# Tuning a minibinder against an Acinetobacter repeat protein

The target was a tetratricopeptide repeat protein from Acinetobacter, or possibly one domain of it. The binding site spread across several helices and their connecting loops, mixing acidic and polar side chains with aromatic and aliphatic ones.

Target sequence: SEPDPMLAIEYYQKAVKENFYPAINNLADIYENGSGVEQNINKAVELYNIAAEQGIAAAEWSLGLLYFNGDLVDQNIPLAQYWLQKAEANGWFPAQDLLISIDENYQKI

The starting minibinder, 75 residues long: MTEEEKAESTLERLKQKFELAKKFIEKNPKDEQVRDALQASKELIKNILEKNPQPKEIKEEYKKIIEEIEELLSQ

Predicted starting complex, target first:
Amino acid sequence: SEPDPMLAIEYYQKAVKENFYPAINNLADIYENGSGVEQNINKAVELYNIAAEQGIAAAEWSLGLLYFNGDLVDQNIPLAQYWLQKAEANGWFPAQDLLISIDENYQKI
Amino acid sequence: MTEEEKAESTLERLKQKFELAKKFIEKNPKDEQVRDALQASKELIKNILEKNPQPKEIKEEYKKIIEEIEELLSQ
């Protein structure tokens, strides 16, 4: 059956208590995109930070994109670069192309 | 922003994430982290299509993304 978003949120909230950080990243994605719930970027950023501080590369990637794009949070290229570099260091190699793009189009701080 | 502008913005963000992941996975089809992220993106998008009202054109774009993810993961 189709997952109930409210039940999925409860599952992810339990995952936070259990320090299951990949599930925390998935919950952040849900809030960022309003997938079956009202979009809440502040909650998404809070959750991404929890997962990213624990080295979850997908969350580091998502924070990097948020600060690079600047549409949901104010753009911050140095902070985007910081998180993208951490994502790459943690094995998220798609970050390499965006880091190259930043070097080509933006000044490093 | 209008609801239509928000839907377009969300689509564009998900397309950007997808295109960057696609470029990588085409060269590295067995990378577990990117495969897991593509699977999660597919489920997130399916839930958007099921639960969030969307203009027809945006629905079609999401369906194309889902189909491409399925093709990439079959490799």
């Amino acid at each position: 059956s189709e997952p109930d978003p409210m039940l999925a949120i409860e599952y992810y909230q339990k995952a936070v208590k259990e320090n299951f950080y990949p599930a925390i990243n998935n919950l952040a994605d849900i809030y960022e995109n309003g997938s079956g719930v009202e979009q809440n970027i502040n909650k998404a950023v809070e959750l991404y930070n929890i997962a990213a501080e624990q080295g979850i590369a997908a969350a580091e990637w998502s924070l990097g994109l948020l600060y690079f794009n600047g549409d949901l949070v104010d753009q911050n290229i140095p902070l985007a670069q910081y998180w993208l570099q951490k994502a790459e260091a943690n094995g998220w190699f798609p970050a390499q192309d965006l880091l190259i793009s930043i070097d080509e189009n933006y000044q490093k701080i | 922003m209008t609801e239509e502008e928000k839907a377009e913005s969300t689509l564009e963000r998900l397309k950007q994430k997808f295109e960057l992941a696609k470029k990588f996975i085409e060269k590295n089809p067995k990378d577990e982290q990117v495969r897991d992220a593509l699977q999660a993106s597919k489920e997130l998008i399916k839930n958007i299509l099921e639960k969030n009202p969307q203009p027809k054109e945006i629905k079609e774009e999401y369906k194309k993304i889902i189909e491409e993810i399925e093709e990439l993961l079959s490799q």

The binder's first helix ran from target Glu32 and Asn33, past Trp61, to Phe93 and Pro94. Its second helix stretched from target Trp92 to the loop around Ser35. Every structure and binding outcome here was computed, not measured. Each mutant was built from, and compared with, the best design so far, called the incumbent.

## 1. Thr10Ser and Phe24Met

The Thr10Ser and Phe24Met form was predicted to perform far worse than the starting design. In the first helix, Thr10 had rested against target Asn33, and Phe24 against target Phe93 and Pro94. The mutant had no reliable bound structure. Losing either the methyl group or the aromatic ring could have been responsible.

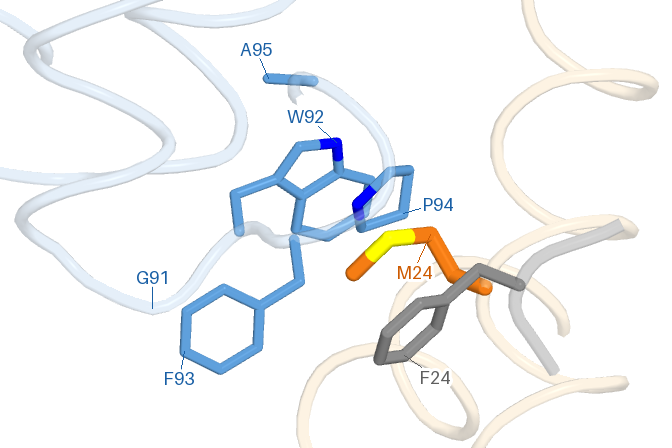
Phe24Met laid onto the earlier pose near target Trp92, Phe93 and Pro94, with the old side chain gray, the new one orange and target residues blue. Dashes in these pictures mark polar contacts in a single prediction; only those that persist from model to model count as bonds in the text.

## 2. Asp31Phe and Ile48Met

Grafting Asp31Phe and Ile48Met onto the incumbent greatly loosened its predicted grip. The binder's loop residue Asp31 had only grazed target Phe93, while Ile48, in the second helix, had leaned on target Ser35. With no dependable model of the new complex, neither mutation could be singled out.

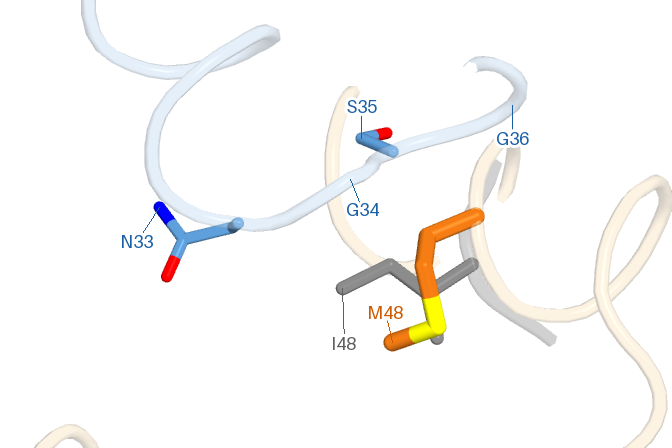
Ile48Met beside target Asn33, Gly34, Ser35 and Gly36.

## 3. Ile58Leu

With Ile58Leu, the binder was expected to bind far less strongly. Ile58 sat in the third helix, with no lasting hold on the target, yet the mutant could not be placed with confidence. The contacts did not explain this result.

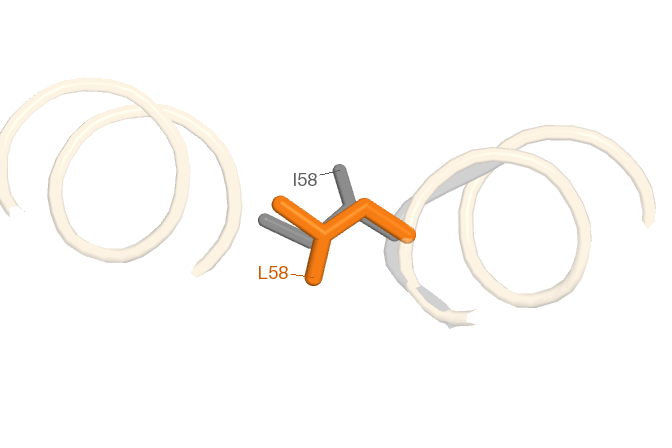
Ile58Leu, with no target residue near enough to be drawn.

## 4. Phe24Val and Asn47Gln

After Phe24Val and Asn47Gln, the binder showed a large loss in predicted affinity. Its position on the target became uncertain. Valine may have been too small to cover target Phe93 and Pro94. Binder Asn47 had hydrogen-bonded to both the backbone and side chain of target Ser35, an arrangement that glutamine's extra length could have upset.

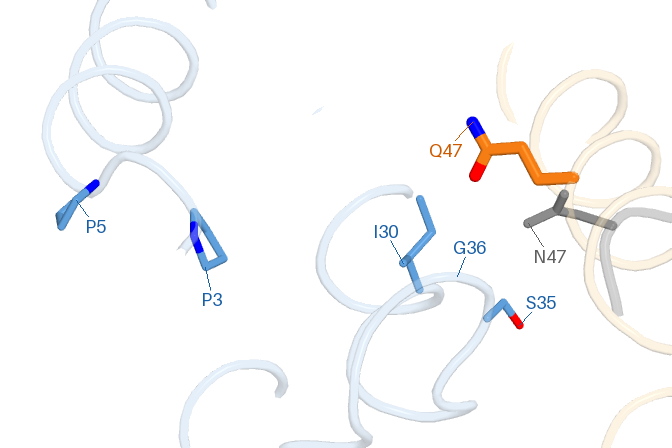
Asn47Gln near target Pro3, Pro5 and Ser35.

## 5. Ser9Asp and Glu50Leu

The Ser9Asp and Glu50Leu form fared far worse than the incumbent in the prediction. Replacing binder Glu50 removed a negative charge near target Glu2, but Asp9 added one where serine had brushed target Asp71. New repulsion may have outweighed any relief, though there was no trustworthy complex in which to check.

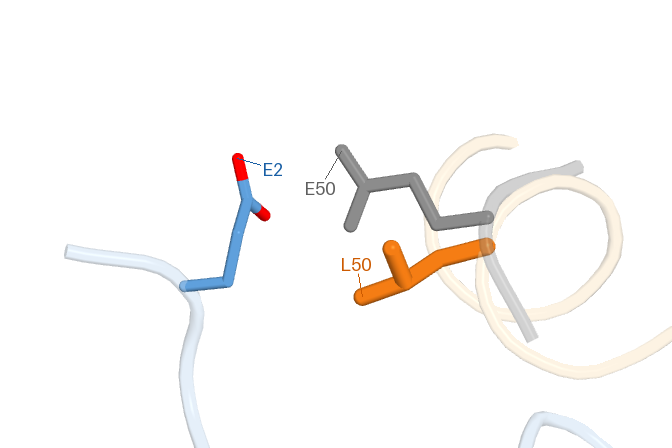
Glu50Leu next to target Glu2.

## 6. Gln16Met and Lys51Gln

Adding Gln16Met and Lys51Gln improved the incumbent's modelled grip. In the first helix, position 16 traded a hydrogen bond to target Asn69 for packing against target Leu65, a natural partner for nonpolar methionine. Position 51, at the end of the second helix, gave up a hydrogen bond to the backbone of target Pro3 and lay against Pro3 and Pro5, still touching Gly36.

Elsewhere, binder Lys17 lost its salt bridge to target Glu32. The added packing may have more than compensated, although each mutation's share was unknown. Both were carried forward.

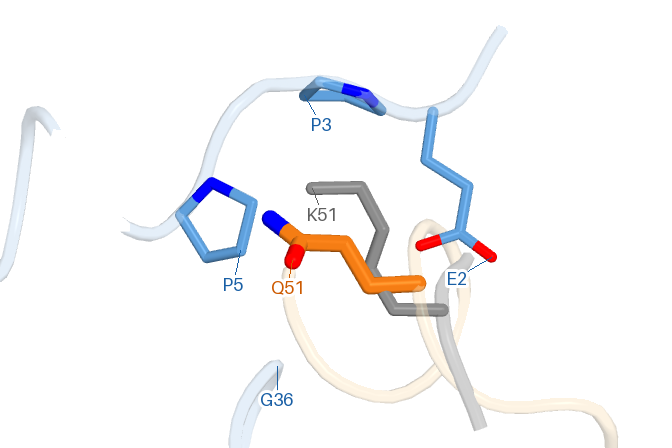
Lys51Gln among target Pro3, Pro5 and Gly36.

## 7. Leu44Phe

Once given Leu44Phe, the binder was predicted to bind much more weakly. Leu44, in the second helix, had nestled among target Asp29, Ile30, Asn33 and Ser35, with its backbone hydrogen-bonded to Ser35. No convincing bound arrangement emerged, perhaps because a rigid ring could not fit that niche.

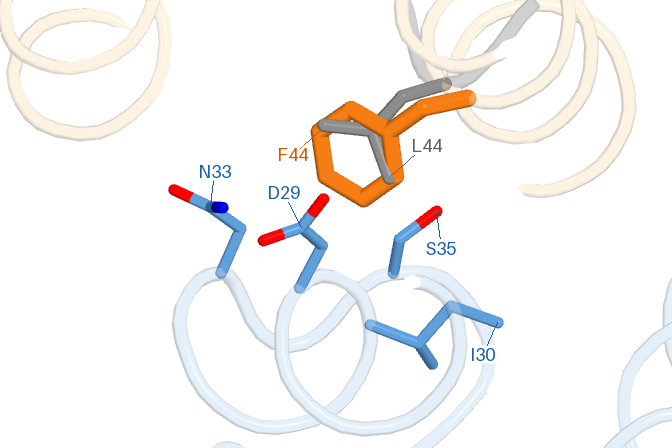
Leu44Phe with target Asp29, Ile30, Asn33 and Ser35.

## 8. Leu20Asp

Following Leu20Asp, computed affinity fell far below the incumbent's. Leu20, in the first helix, had lain against target Trp61. Aspartate offers an aromatic ring little nonpolar surface and is costly to take out of water, which could explain why the mutant found no settled position.

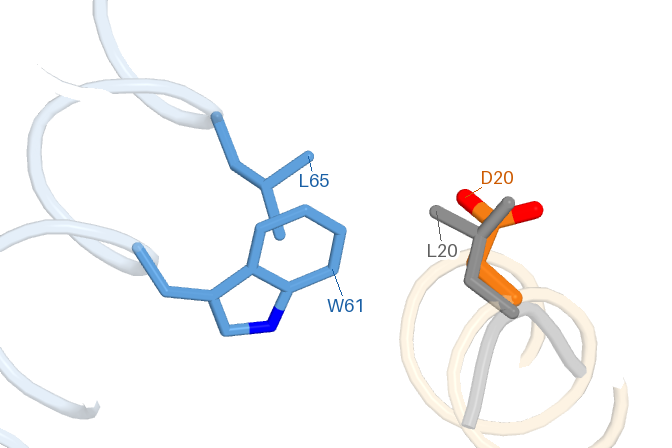
Leu20Asp facing target Trp61 and Leu65.

## 9. Leu44Lys

Against the target, the Leu44Lys form was predicted to do far worse than the incumbent. Although target Asp29 offered an opposite charge nearby, no credible complex formed. Leucine's branched hydrocarbon probably suited the space beside target Ile30 better than a long, charged chain did.

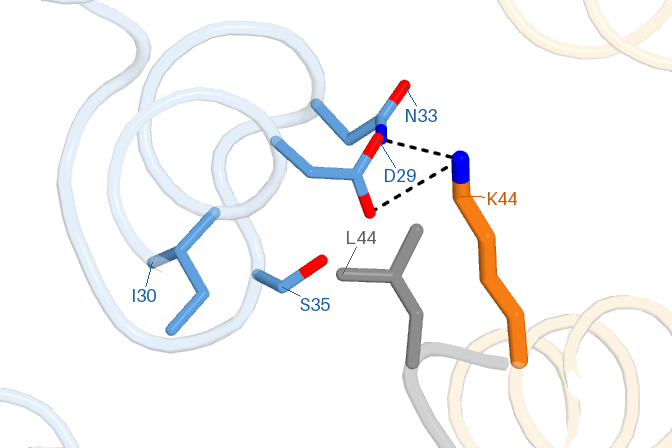
Leu44Lys near target Asp29, Ile30, Asn33 and Ser35.

## 10. Leu44Val

Putting Leu44Val into the incumbent loosened its predicted grip. Valine kept the backbone hydrogen bond to target Ser35 and still touched Asn33, but no longer packed against Asp29, Ile30 or Ser35. Binder Asn47 gained packing with target Ser35, while binder Gln51 lost touch with target Pro3 and binder Asn52 lost its hydrogen bond to target Gly36. The setback was milder than with phenylalanine or lysine, but valine seemed too short for the niche.

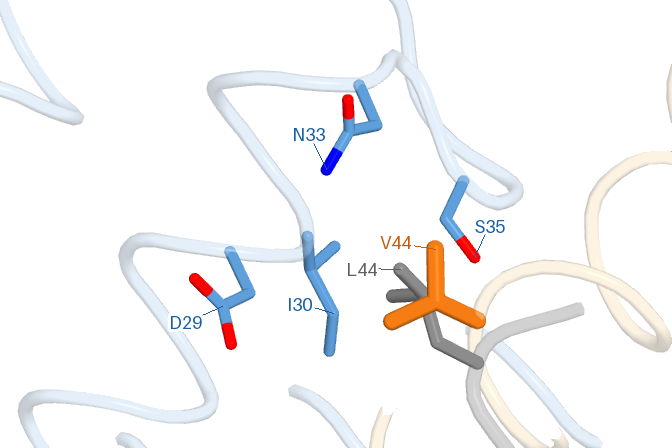
Leu44Val beside target Asp29, Ile30, Asn33 and Ser35.

## 11. Phe24Leu

Carrying Phe24Leu, the binder was expected to bind far less tightly. This mutation alone left it without a well-defined binding mode. Since leucine is also hydrophobic, target Phe93 and Pro94 apparently called for something more specific, such as a flat aromatic face.

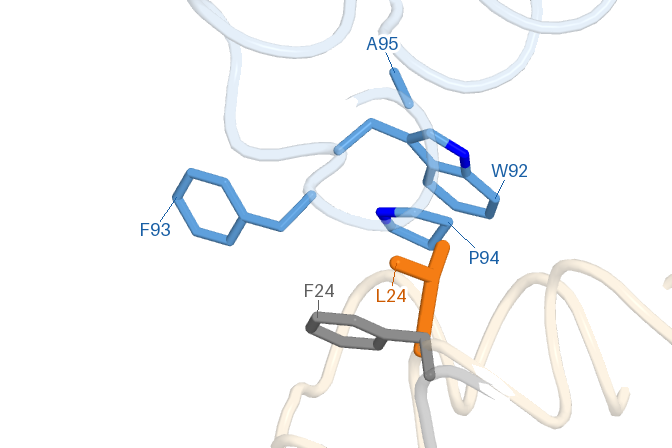
Phe24Leu near target Trp92, Phe93 and Pro94.

## 12. Lys17Leu and Phe24Leu

After Lys17Leu and Phe24Leu, predicted affinity dropped sharply. Binder Lys17 had touched target Leu65 and given target Ser62 a hydrogen bond, which a leucine side chain cannot supply. The mutant could not be placed reliably, but Phe24Leu had done that unaided, so the effect of Lys17Leu stayed unclear.

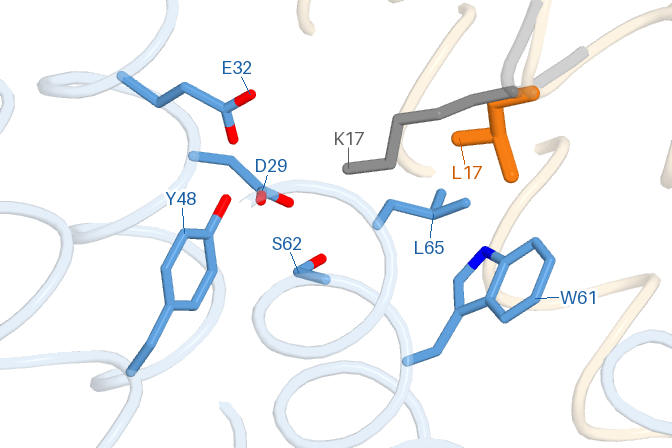
Lys17Leu among target Asp29, Glu32, Ser62 and Leu65.

## 13. Gln33Leu and Gln51Lys

The Gln33Leu and Gln51Lys form performed better than the incumbent in the prediction. Early in the second helix, binder Gln33 had touched target Trp92 and hydrogen-bonded to the backbone of target Asn90. Leucine dropped that bond and settled against target Gly91 and Trp92, plausibly giving the tryptophan a better nonpolar partner.

Binder position 51 returned to its original lysine, keeping contact with target Pro5 and Gly36 but not Pro3. Neither mutation was tested alone, and both entered the new incumbent.

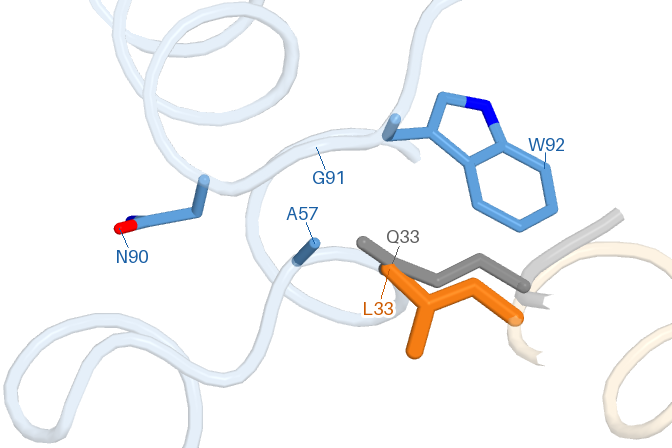
Gln33Leu beside target Asn90, Gly91 and Trp92.

## 14. Arg13Leu and Asn47Glu

Grafting on Arg13Leu and Asn47Glu severely weakened the modelled grip. From the first helix, Arg13 had formed salt bridges with target Glu32 and Asp71, hydrogen-bonded to Asn33 and the Glu32 backbone, and touched Leu72. Leucine could replace none of those polar links, while glutamate put a charge where binder Asn47 had bonded to target Ser35. Either change might explain why no clear complex emerged.

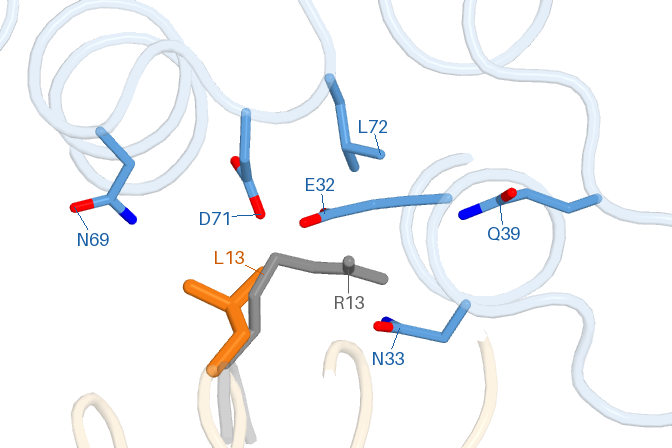
Arg13Leu facing target Glu32, Asn33, Asp71 and Leu72.

## 15. Leu20Glu and Phe24Trp

With Leu20Glu and Phe24Trp, the binder was predicted to bind far less strongly. Glutamate brought a charge to the position facing target Trp61, and tryptophan enlarged the ring that had met target Phe93 and Pro94. The bound structure was uncertain, though the earlier Leu20Asp result cast suspicion on the glutamate.

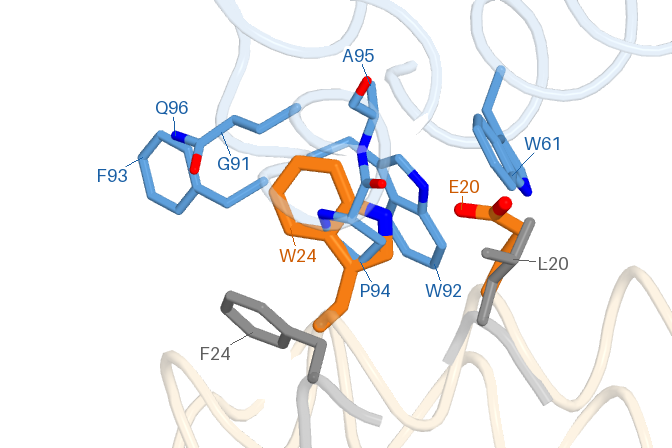
Leu20Glu and Phe24Trp near target Trp61, Phe93 and Pro94.

## 16. Phe24Trp

After Phe24Trp alone, the binder showed a gain in predicted affinity over the incumbent. Tryptophan met the same target residues, Phe93 and Pro94, and its broader face may have covered them more fully. The result also pointed to Leu20Glu as the damaging half of the previous pair. Trp24 was carried forward.

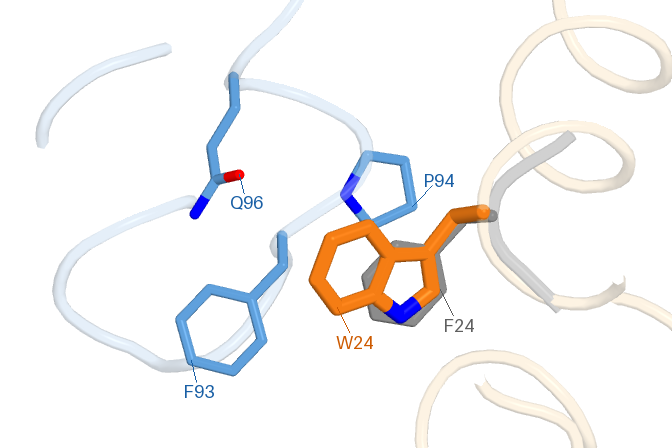
Phe24Trp alongside target Phe93, Pro94 and Gln96.

## 17. Leu14His

The Leu14His form was computed to perform far worse than the incumbent. In the first helix, histidine replaced leucine's packing against target Asn33 with a hydrogen bond. Binder Ser9 gained a hydrogen bond to target Asp71, and binder Met16 reached target Phe68 and Leu98.

However, binder Arg13 and Lys17 lost their respective hydrogen bonds to target Asn33 and Ser62, and binder Leu44 parted from target Ile30. The polar ring may have nudged the interface into a poorer overall fit.

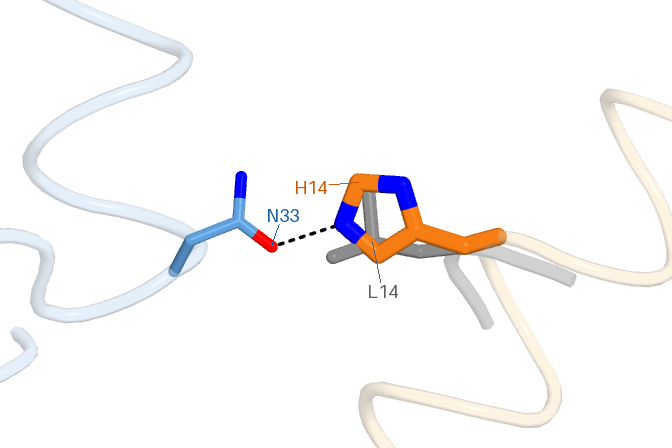
Leu14His next to target Asn33.

## 18. Arg13Ser and Leu14Gly

Introducing Arg13Ser and Leu14Gly greatly loosened the incumbent's predicted grip. Serine could not reproduce arginine's salt bridges to target Glu32 and Asp71. Glycine left no side chain to meet target Asn33 and may also have destabilized the helix. No reliable complex was found, and the two effects could not be separated.

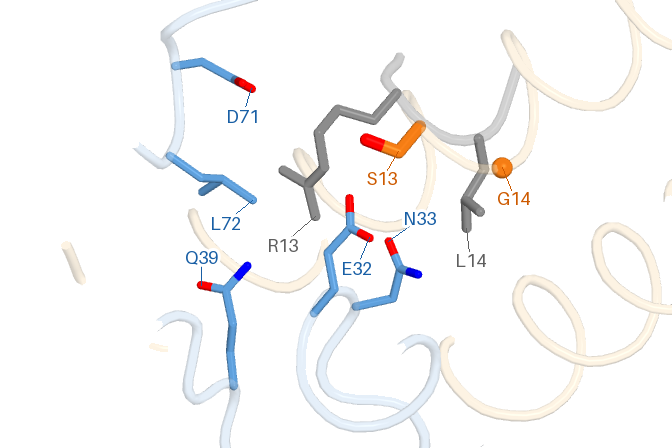
Arg13Ser and Leu14Gly near target Glu32, Asn33 and Asp71.

## What this target wants from a binder

The best design was mutant 16, predicted to bind far better than the start. It carried Gln16Met, Phe24Trp and Gln33Leu, with position 51 back at lysine.

Final sequence: MTEEEKAESTLERLKMKFELAKKWIEKNPKDELVRDALQASKELIKNILEKNPQPKEIKEEYKKIIEEIEELLSQ

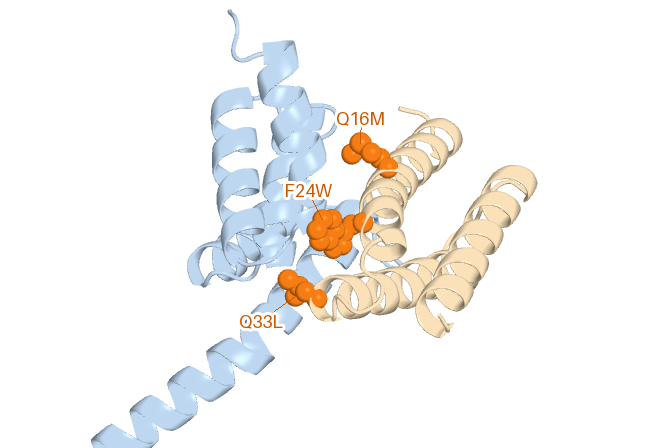
The final complex, with the target pale blue, the binder pale orange and side chains that differ from the start shown as orange spheres.

The predictions favored nonpolar partners for the target's hydrophobic surface. Binder position 24 did best with an aromatic ring against target Phe93 and Pro94, with tryptophan ahead of phenylalanine and leucine far behind. Binder Leu20 suited target Trp61. Met16 against target Leu65 and Leu33 against target Trp92 fitted the same theme, although each arrived with a second mutation.

Around target Asn33, the predictions favored leucine at binder positions 14 and 44, even in polar surroundings. The best design also kept Arg13 and Lys17 facing the target's acidic residues, and Asn47 bonded to target Ser35, though these were only ever changed in double mutants.

The predictions argued against acidic residues at binder position 20, nonaromatic ones at 24, histidine at 14, and a bulkier, shorter or charged side chain at 44. They also favored leaving Ile58 alone, even though it had no steady contact with the target.